# A minibinder against NADPH-dependent 7-cyano-7-deazaguanine reductase

The binder covers a mixed surface on NADPH-dependent 7-cyano-7-deazaguanine reductase from *Magnetococcus marinus*: strands with exposed nonpolar side chains, a loop containing arginine and glycines, and a helix bearing both basic and hydrophobic residues.

Target sequence: MSSPEKVEPQRAILESFANPNPQRDYEIDMHCPEFTCLCPKTGQPDFADFRITYVADEKCIELKSLKIYMWSFRDRGAFHEAVTNQIMDDLIAVCDPRYMQVQGAFYVRGGITTTITVEHHKERSTEA

Starting binder, 90 residues: GKRYSRAEIRRRLREIARLEEENARVRRELIEEFLALEREYVRNPGDEEFLEKVDEAWKELHKEYIANGIDRGFYILEDYYDLLDQLAAQ

Structure prediction before any mutation:
Amino acid sequence: MSSPEKVEPQRAILESFANPNPQRDYEIDMHCPEFTCLCPKTGQPDFADFRITYVADEKCIELKSLKIYMWSFRDRGAFHEAVTNQIMDDLIAVCDPRYMQVQGAFYVRGGITTTITVEHHKERSTEA
Amino acid sequence: GKRYSRAEIRRRLREIARLEEENARVRRELIEEFLALEREYVRNPGDEEFLEKVDEAWKELHKEYIANGIDRGFYILEDYYDLLDQLAAQ
Repeated sequence: MSSPEKVEPQRAILESFANPNPQRDYEIDMHCPEFTCLCPKTGQPDFADFRITYVADEKCIELKSLKIYMWSFRDRGAFHEAVTNQIMDDLIAVCDPRYMQVQGAFYVRGGITTTITVEHHKERSTEA
Repeated sequence: GKRYSRAEIRRRLREIARLEEENARVRRELIEEFLALEREYVRNPGDEEFLEKVDEAWKELHKEYIANGIDRGFYILEDYYDLLDQLAAQ
């Protein structure tokens, strides 16, 4: 039986479910205020408010799996820019959204705050 | 795991909700303590000894956040899903 100390960041944690209303665009806005990870150079903790906003295509992100996934970074060393982009890549792989924005608003360190915003637009299918 | 009746499952789900609220409160309080240390950090630029003390305090609070916030939260979620699985099997 796995203990919580063994939960590591990975895409496979994330789950999805079928979009109940794929016939219209609607925005899903998720606030994840409990993110933490470590500075890869100093080992000092970082905290961030993540905001994930997306328009689903066929799949929506399951929220409990997202909570576990975001918490899994708690003792991982990662640059702010790298972890924000990794989260975008993992979410895209799980739900293939029409549009997604991932914003990581990192808490102040040394008097500086950093906000990283990543955007993704699904490319339109071309007819073969 | 232990099998419960529907009435026992409902009672335990109420307790899980209370534990989740308490755990969320603990997490918020610890984050506020991290922010308070950051404010002291920026008020004392150039004081290397003080900055080292703040750094150690941050690391200790983070260990507490992981243990009493996140890891406890994982156990609460595990119990919740175990109960839901039992309910679905009935």

The binder's first helix runs from target E34 past F47 to the Y107–G111 loop. Its second crosses target Q44, P45 and T36, then meets the target helix spanning K64 to R74. All structures and outcomes here are computed from models of the complex, not measured.

## E38W and K59L

With E38W and K59L, the mutant comes out far behind the start in the prediction. Binder E38 originally lies against target V108 and R109 and hydrogen-bonds to the backbone of G110 and G111, while binder K59 touches target Q44. The mutant cannot be placed reliably. A bulky indole may suit that loop poorly, though either mutation could be responsible.

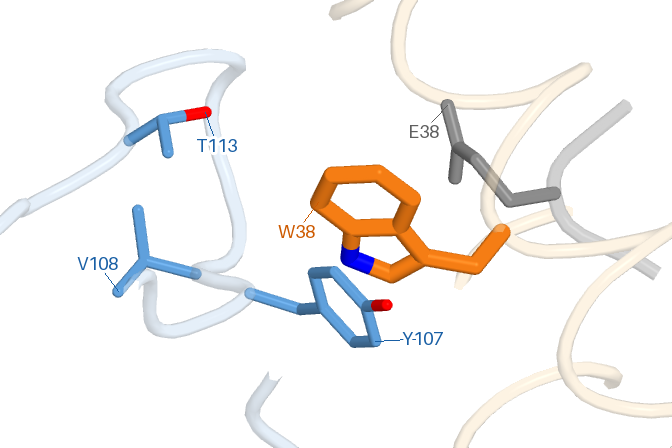
E38W near target Y107, V108 and T113, with the old binder laid onto the new pose (old side chain gray, new orange, target residues blue). Throughout, dashed lines are the polar contacts of just the one model drawn; the description keeps to bonds found in a majority of the models.

## D55S and W58L

The D55S and W58L mutant outperforms the start in silico and becomes the running best. Serine keeps the hydrogen bond to target Q44, and leucine rests on target P45 as tryptophan did. Smaller side chains appear sufficient here, but these similar contacts do not explain the gain.

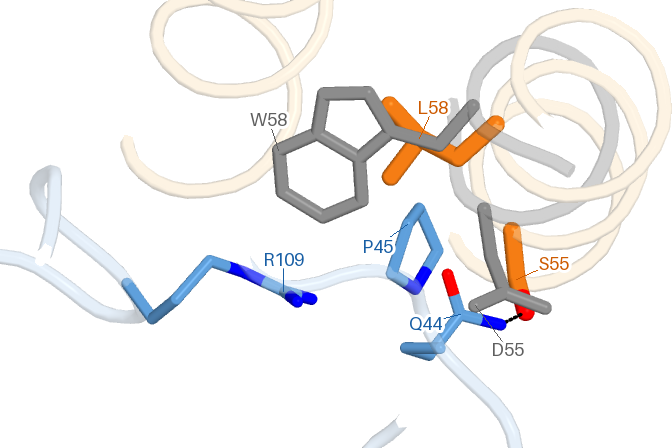
W58L and D55S beside target Q44, P45 and R109.

## F34N

F34N makes a poorer predicted binder than the running best. The phenylalanine in the first helix sits among target P45, F47 and R109. Asparagine still reaches F47 and hydrogen-bonds to R109, but the pose shifts and binder R27 loses its salt bridge to target E34. The polar contact seems not to replace the ring's broad nonpolar surface.

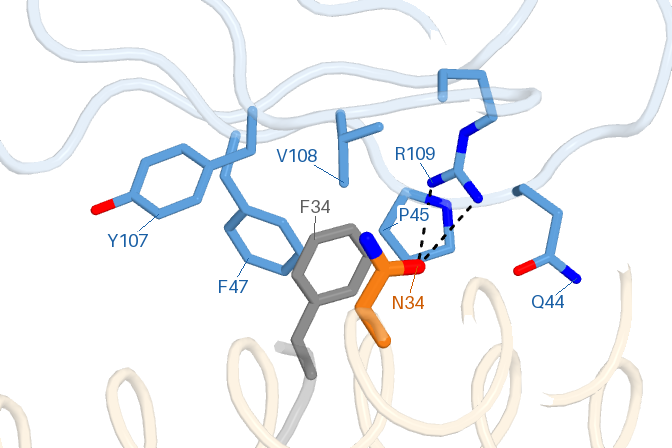
F34N among target P45, F47, Y107 and R109.

## R27S, L58M and L77F

Together, R27S, L58M and L77F underperform heavily in silico. Serine gives up the arginine's salt bridge to target E34 and its contact with W71. Methionine only grazes target Q44 and P45, while phenylalanine extends the contact at target I68 to K64 and K67. The losses plausibly outweigh that wider reach, but their shares are unknown.

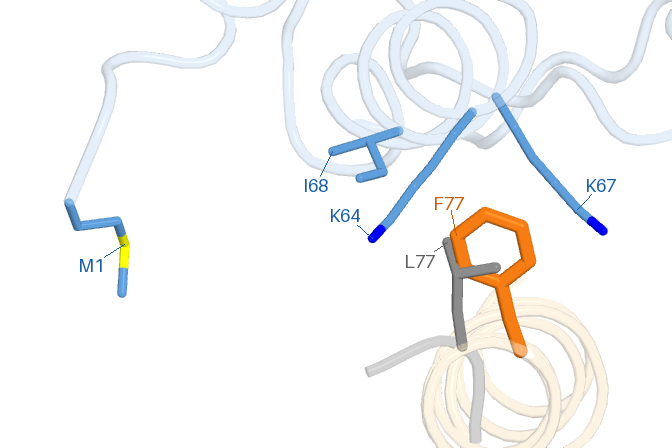
L77F with target M1, K64, K67 and I68.

## E38W and I70L

Pairing E38W with I70L gives a far poorer predicted binder. In the running best, E38 forms a salt bridge with target R109, and binder I70 nestles against target W71 and R74. No dependable arrangement emerges for the mutant. Both tryptophan mutants at binder position 38 share this fate, which casts suspicion on E38W without isolating it.

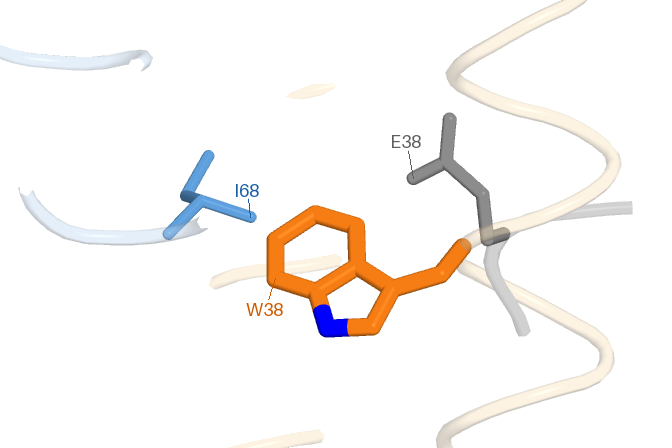
E38W with target I68, the old binder laid onto the new pose.

## K59L

K59L alone comes out about level in the prediction and is not kept. Lysine and leucine both merely skim the target around G43 and Q44. This peripheral position appears tolerant, which further implicates E38W in the first mutant.

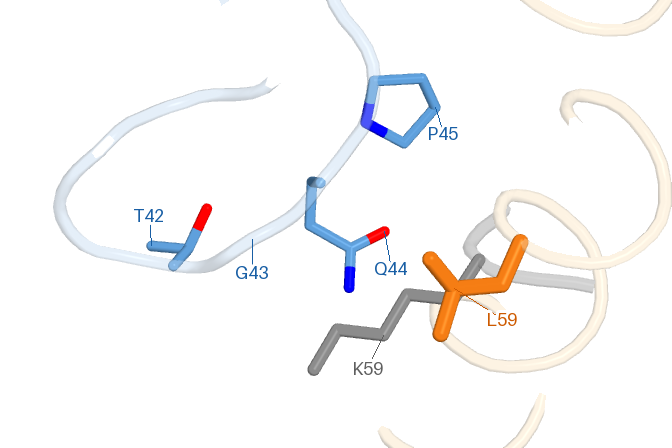
K59L beside target T42, G43, Q44 and P45.

## V42E and Y75I

V42E with Y75I leaves predicted binding essentially unchanged, so the running best stands. Glutamate trades valine's contact with target G110 for a hydrogen bond to the G111 backbone. Isoleucine loses the tyrosine's contact with target P4. The effects may cancel, or both may be small.

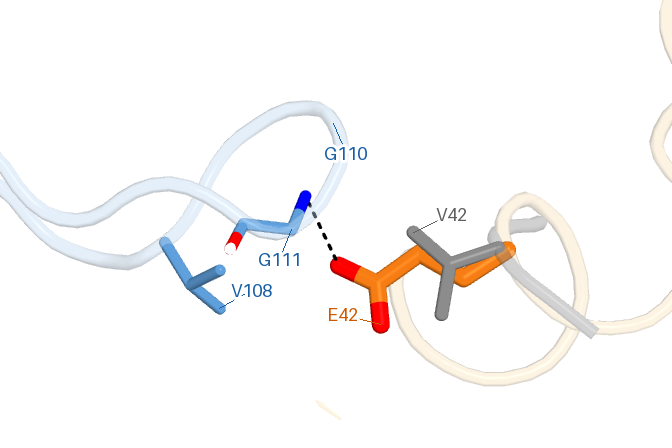
V42E near target V108, G110 and G111.

## L35E, E38N and I66V

The L35E, E38N and I66V mutant roughly ties in silico and is set aside. Binder E35 stays against target Y107 and adds a hydrogen bond to it. Binder N38 loses the salt bridge to target R109 and bonds to the backbone of V108 instead of G110. Valine still meets target R74. The loop apparently accepts other polar partners.

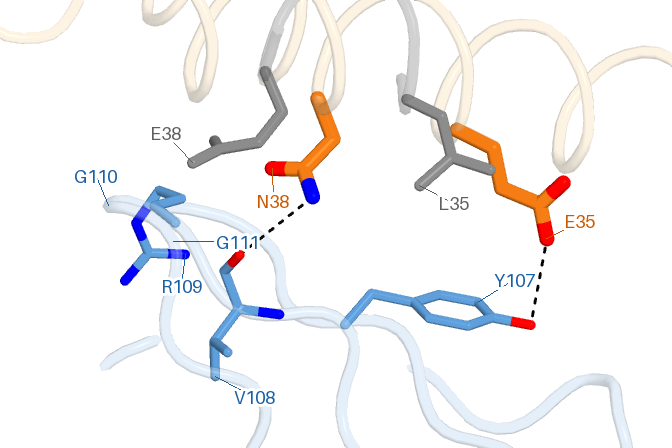
E38N and L35E along the target loop from Y107 to G111.

## L58D

L58D comes out behind in the prediction. Aspartate stays against target P45 and gains a salt bridge to R109, but binder F34 loses that arginine, and binder I31 and L35 lose target Y107. The new charge may draw R109 away and disturb the nonpolar packing nearby.

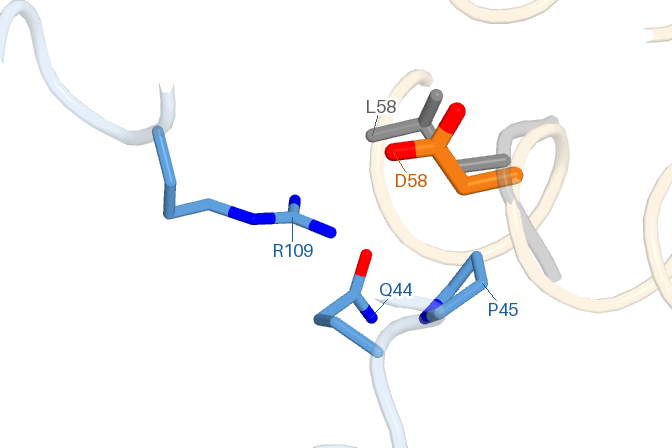
L58D with target Q44, P45 and R109.

## R28N, L58P and I66W

Combining R28N, L58P and I66W yields a much poorer predicted binder. Beforehand, binder R28 only brushes target E34, while binder L58 and I66 meet target P45 and R74, respectively. The mutant's placement is too uncertain to interpret. Proline could distort the second helix and tryptophan could crowd target R74, but neither is tested alone.

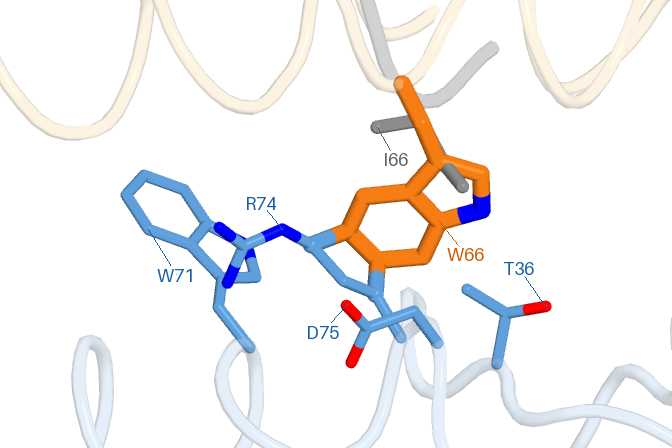
I66W near target T36, W71, R74 and D75.

## S55E and I70V

S55E with I70V underperforms in silico. Glutamate touches target Q44 but lacks serine's hydrogen bond to it. Valine keeps target W71 and R74, yet neighboring binder F74 loses W71. Either the missing bond or looser packing could account for the decline.

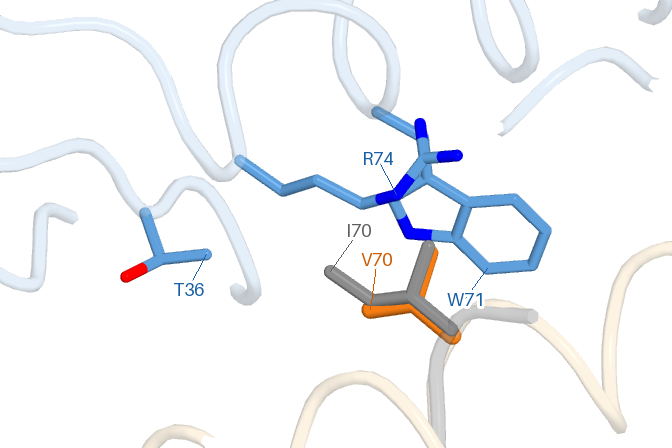
I70V with target T36, W71 and R74.

## E38D, F74I and L77V

The E38D, F74I and L77V mutant comes out ahead in the prediction and becomes the running best. The shorter aspartate scarcely reaches target V108 and R109. Isoleucine retains target W71 but drops P4 and I68, while valine holds target I68 and adds K64. These mostly reduced contacts do not explain the gain, and no single mutation can claim it.

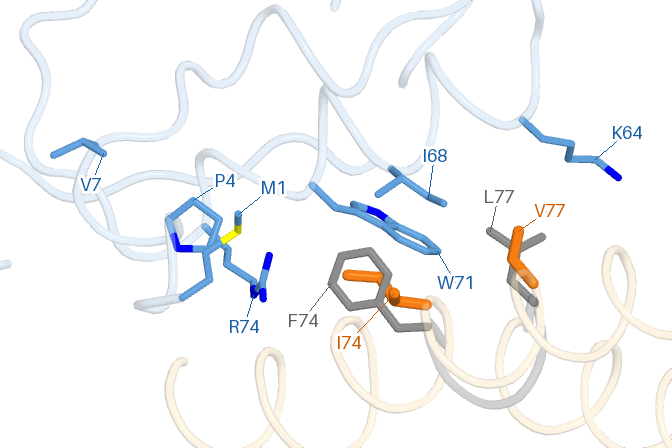
F74I and L77V among target P4, K64, I68 and W71.

## I66S and I74F

I66S with I74F performs about the same in silico and is not carried forward. Serine has only glancing contact with target R74, where isoleucine sat, and the restored phenylalanine meets target I68 instead of W71. A loss at one position could be masking a gain at the other.

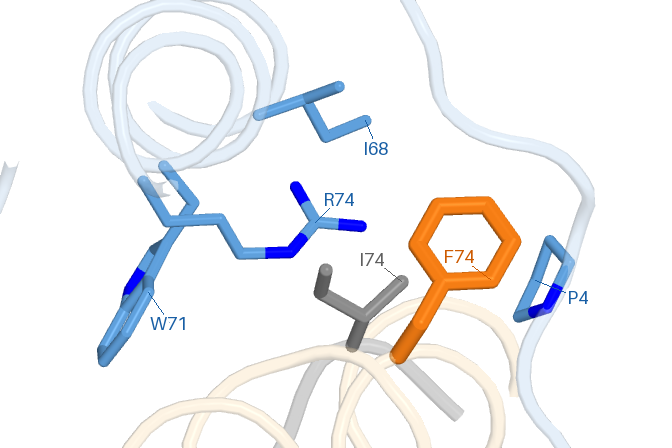
I74F with target P4, I68, W71 and R74.

## G69V and I74F

G69V with I74F gives a better predicted binder, the new running best. Valine reaches target E34 where glycine had no lasting contact, and phenylalanine spans target I68 and W71. Binder R27 loses its salt bridge to target E34, so that bridge looks dispensable. Replacing glycine may fill a gap and steady the second helix, but the previous mutant also carries I66S, so comparing them does not isolate G69V.

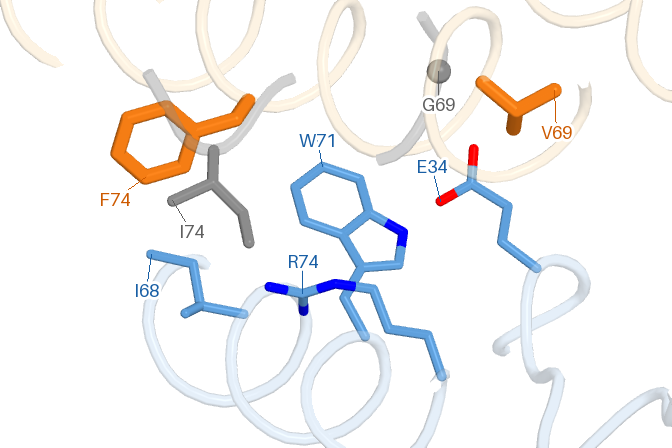
I74F and G69V with target E34, I68, W71 and R74.

## F34K and Y65I

F34K and Y65I together fall far behind in the prediction. Both new side chains still touch target F47, but lysine loses target P45 and R109, and isoleucine loses target T36 and the tyrosine's hydrogen bond to the E34 backbone. Removing both rings probably hollows out the interface, and lysine may also be repelled by target R109.

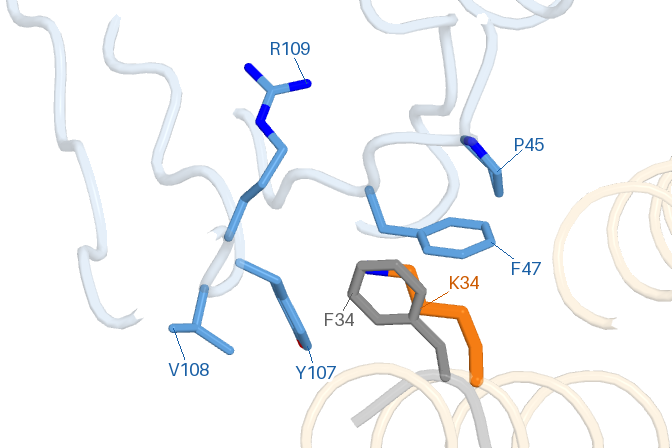
F34K among target P45, F47, Y107 and R109.

## F34M and E78Q

The F34M and E78Q mutant is a poorer predicted binder. Methionine keeps target F47 but exchanges P45 and R109 for Y107. Neutral glutamine gives up the salt bridge to target K64. The result fits a preference for a ring at binder position 34, though the lost charge pair could also explain it.

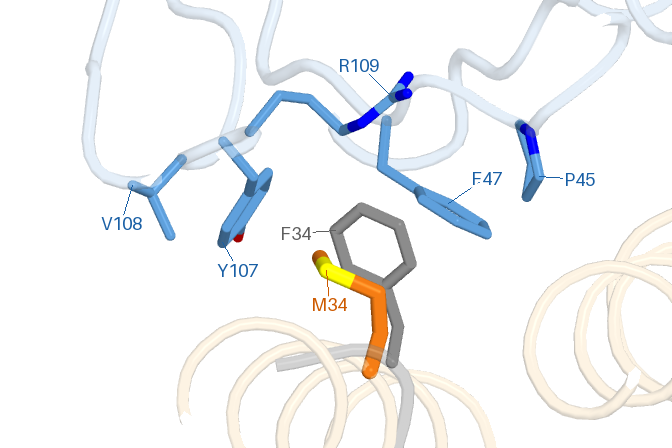
F34M among target P45, F47, Y107 and R109.

## D38E

D38E comes out slightly ahead in the prediction and is kept. In this background, aspartate already forms the salt bridge to target R109 and the hydrogen bond to the G110 backbone. Glutamate preserves both and adds contact with target V108, so its extra methylene seems to fit the loop a little better.

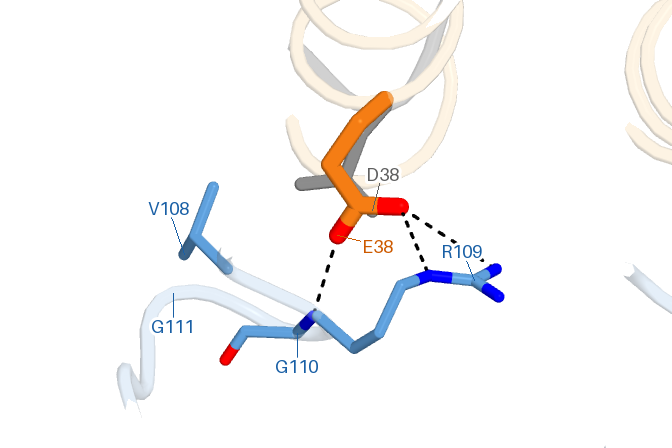
D38E beside target V108, R109, G110 and G111.

## The final design: D55S, W58L, G69V and L77V

The last mutant is the overall best, a far better predicted binder than the start, with a confidently modelled interface. It carries D55S, W58L, G69V and L77V, while binder positions 38 and 74 hold their starting residues again.

Final sequence: GKRYSRAEIRRRLREIARLEEENARVRRELIEEFLALEREYVRNPGDEEFLEKVSEALKELHKEYIANVIDRGFYIVEDYYDLLDQLAAQ

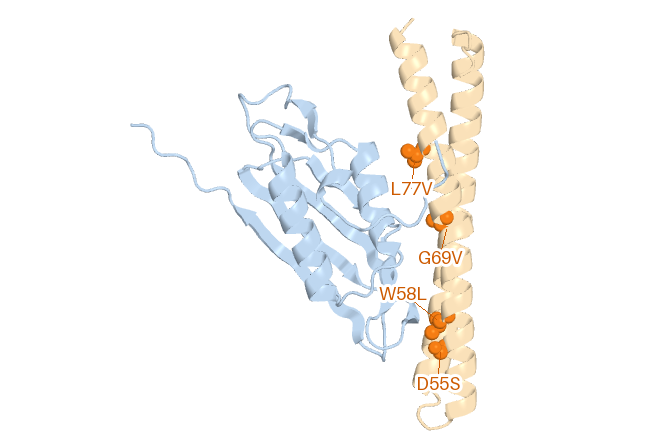
The final complex, with the target pale blue, the binder pale orange and side chains that differ from the start as orange spheres.

## What this target wants from a binder

Over the target's strands, the predictions favor aromatic side chains: binder F34 between target F47 and R109 and, on less direct evidence, binder Y65 against target T36 and F47. At the target's R109–G110 loop, they slightly prefer glutamate to aspartate at binder position 38, and they accept asparagine in one combination.

Along the second helix, mostly on evidence from combined mutations, they favor a small hydrogen-bonding residue at 55, leucine at 58, and nonpolar V69, I70, F74 and V77 facing target E34 and the target helix. Binder E78 supplies an acidic partner for target K64. Binder H62 hydrogen-bonds to target T36, but its importance is untested.

The predictions disfavor asparagine at binder position 34 and aspartate at 58, even though each adds a polar contact. Less directly, they argue against other replacements of binder F34, tryptophan at 38, proline at 58, and shortening binder R27 to serine.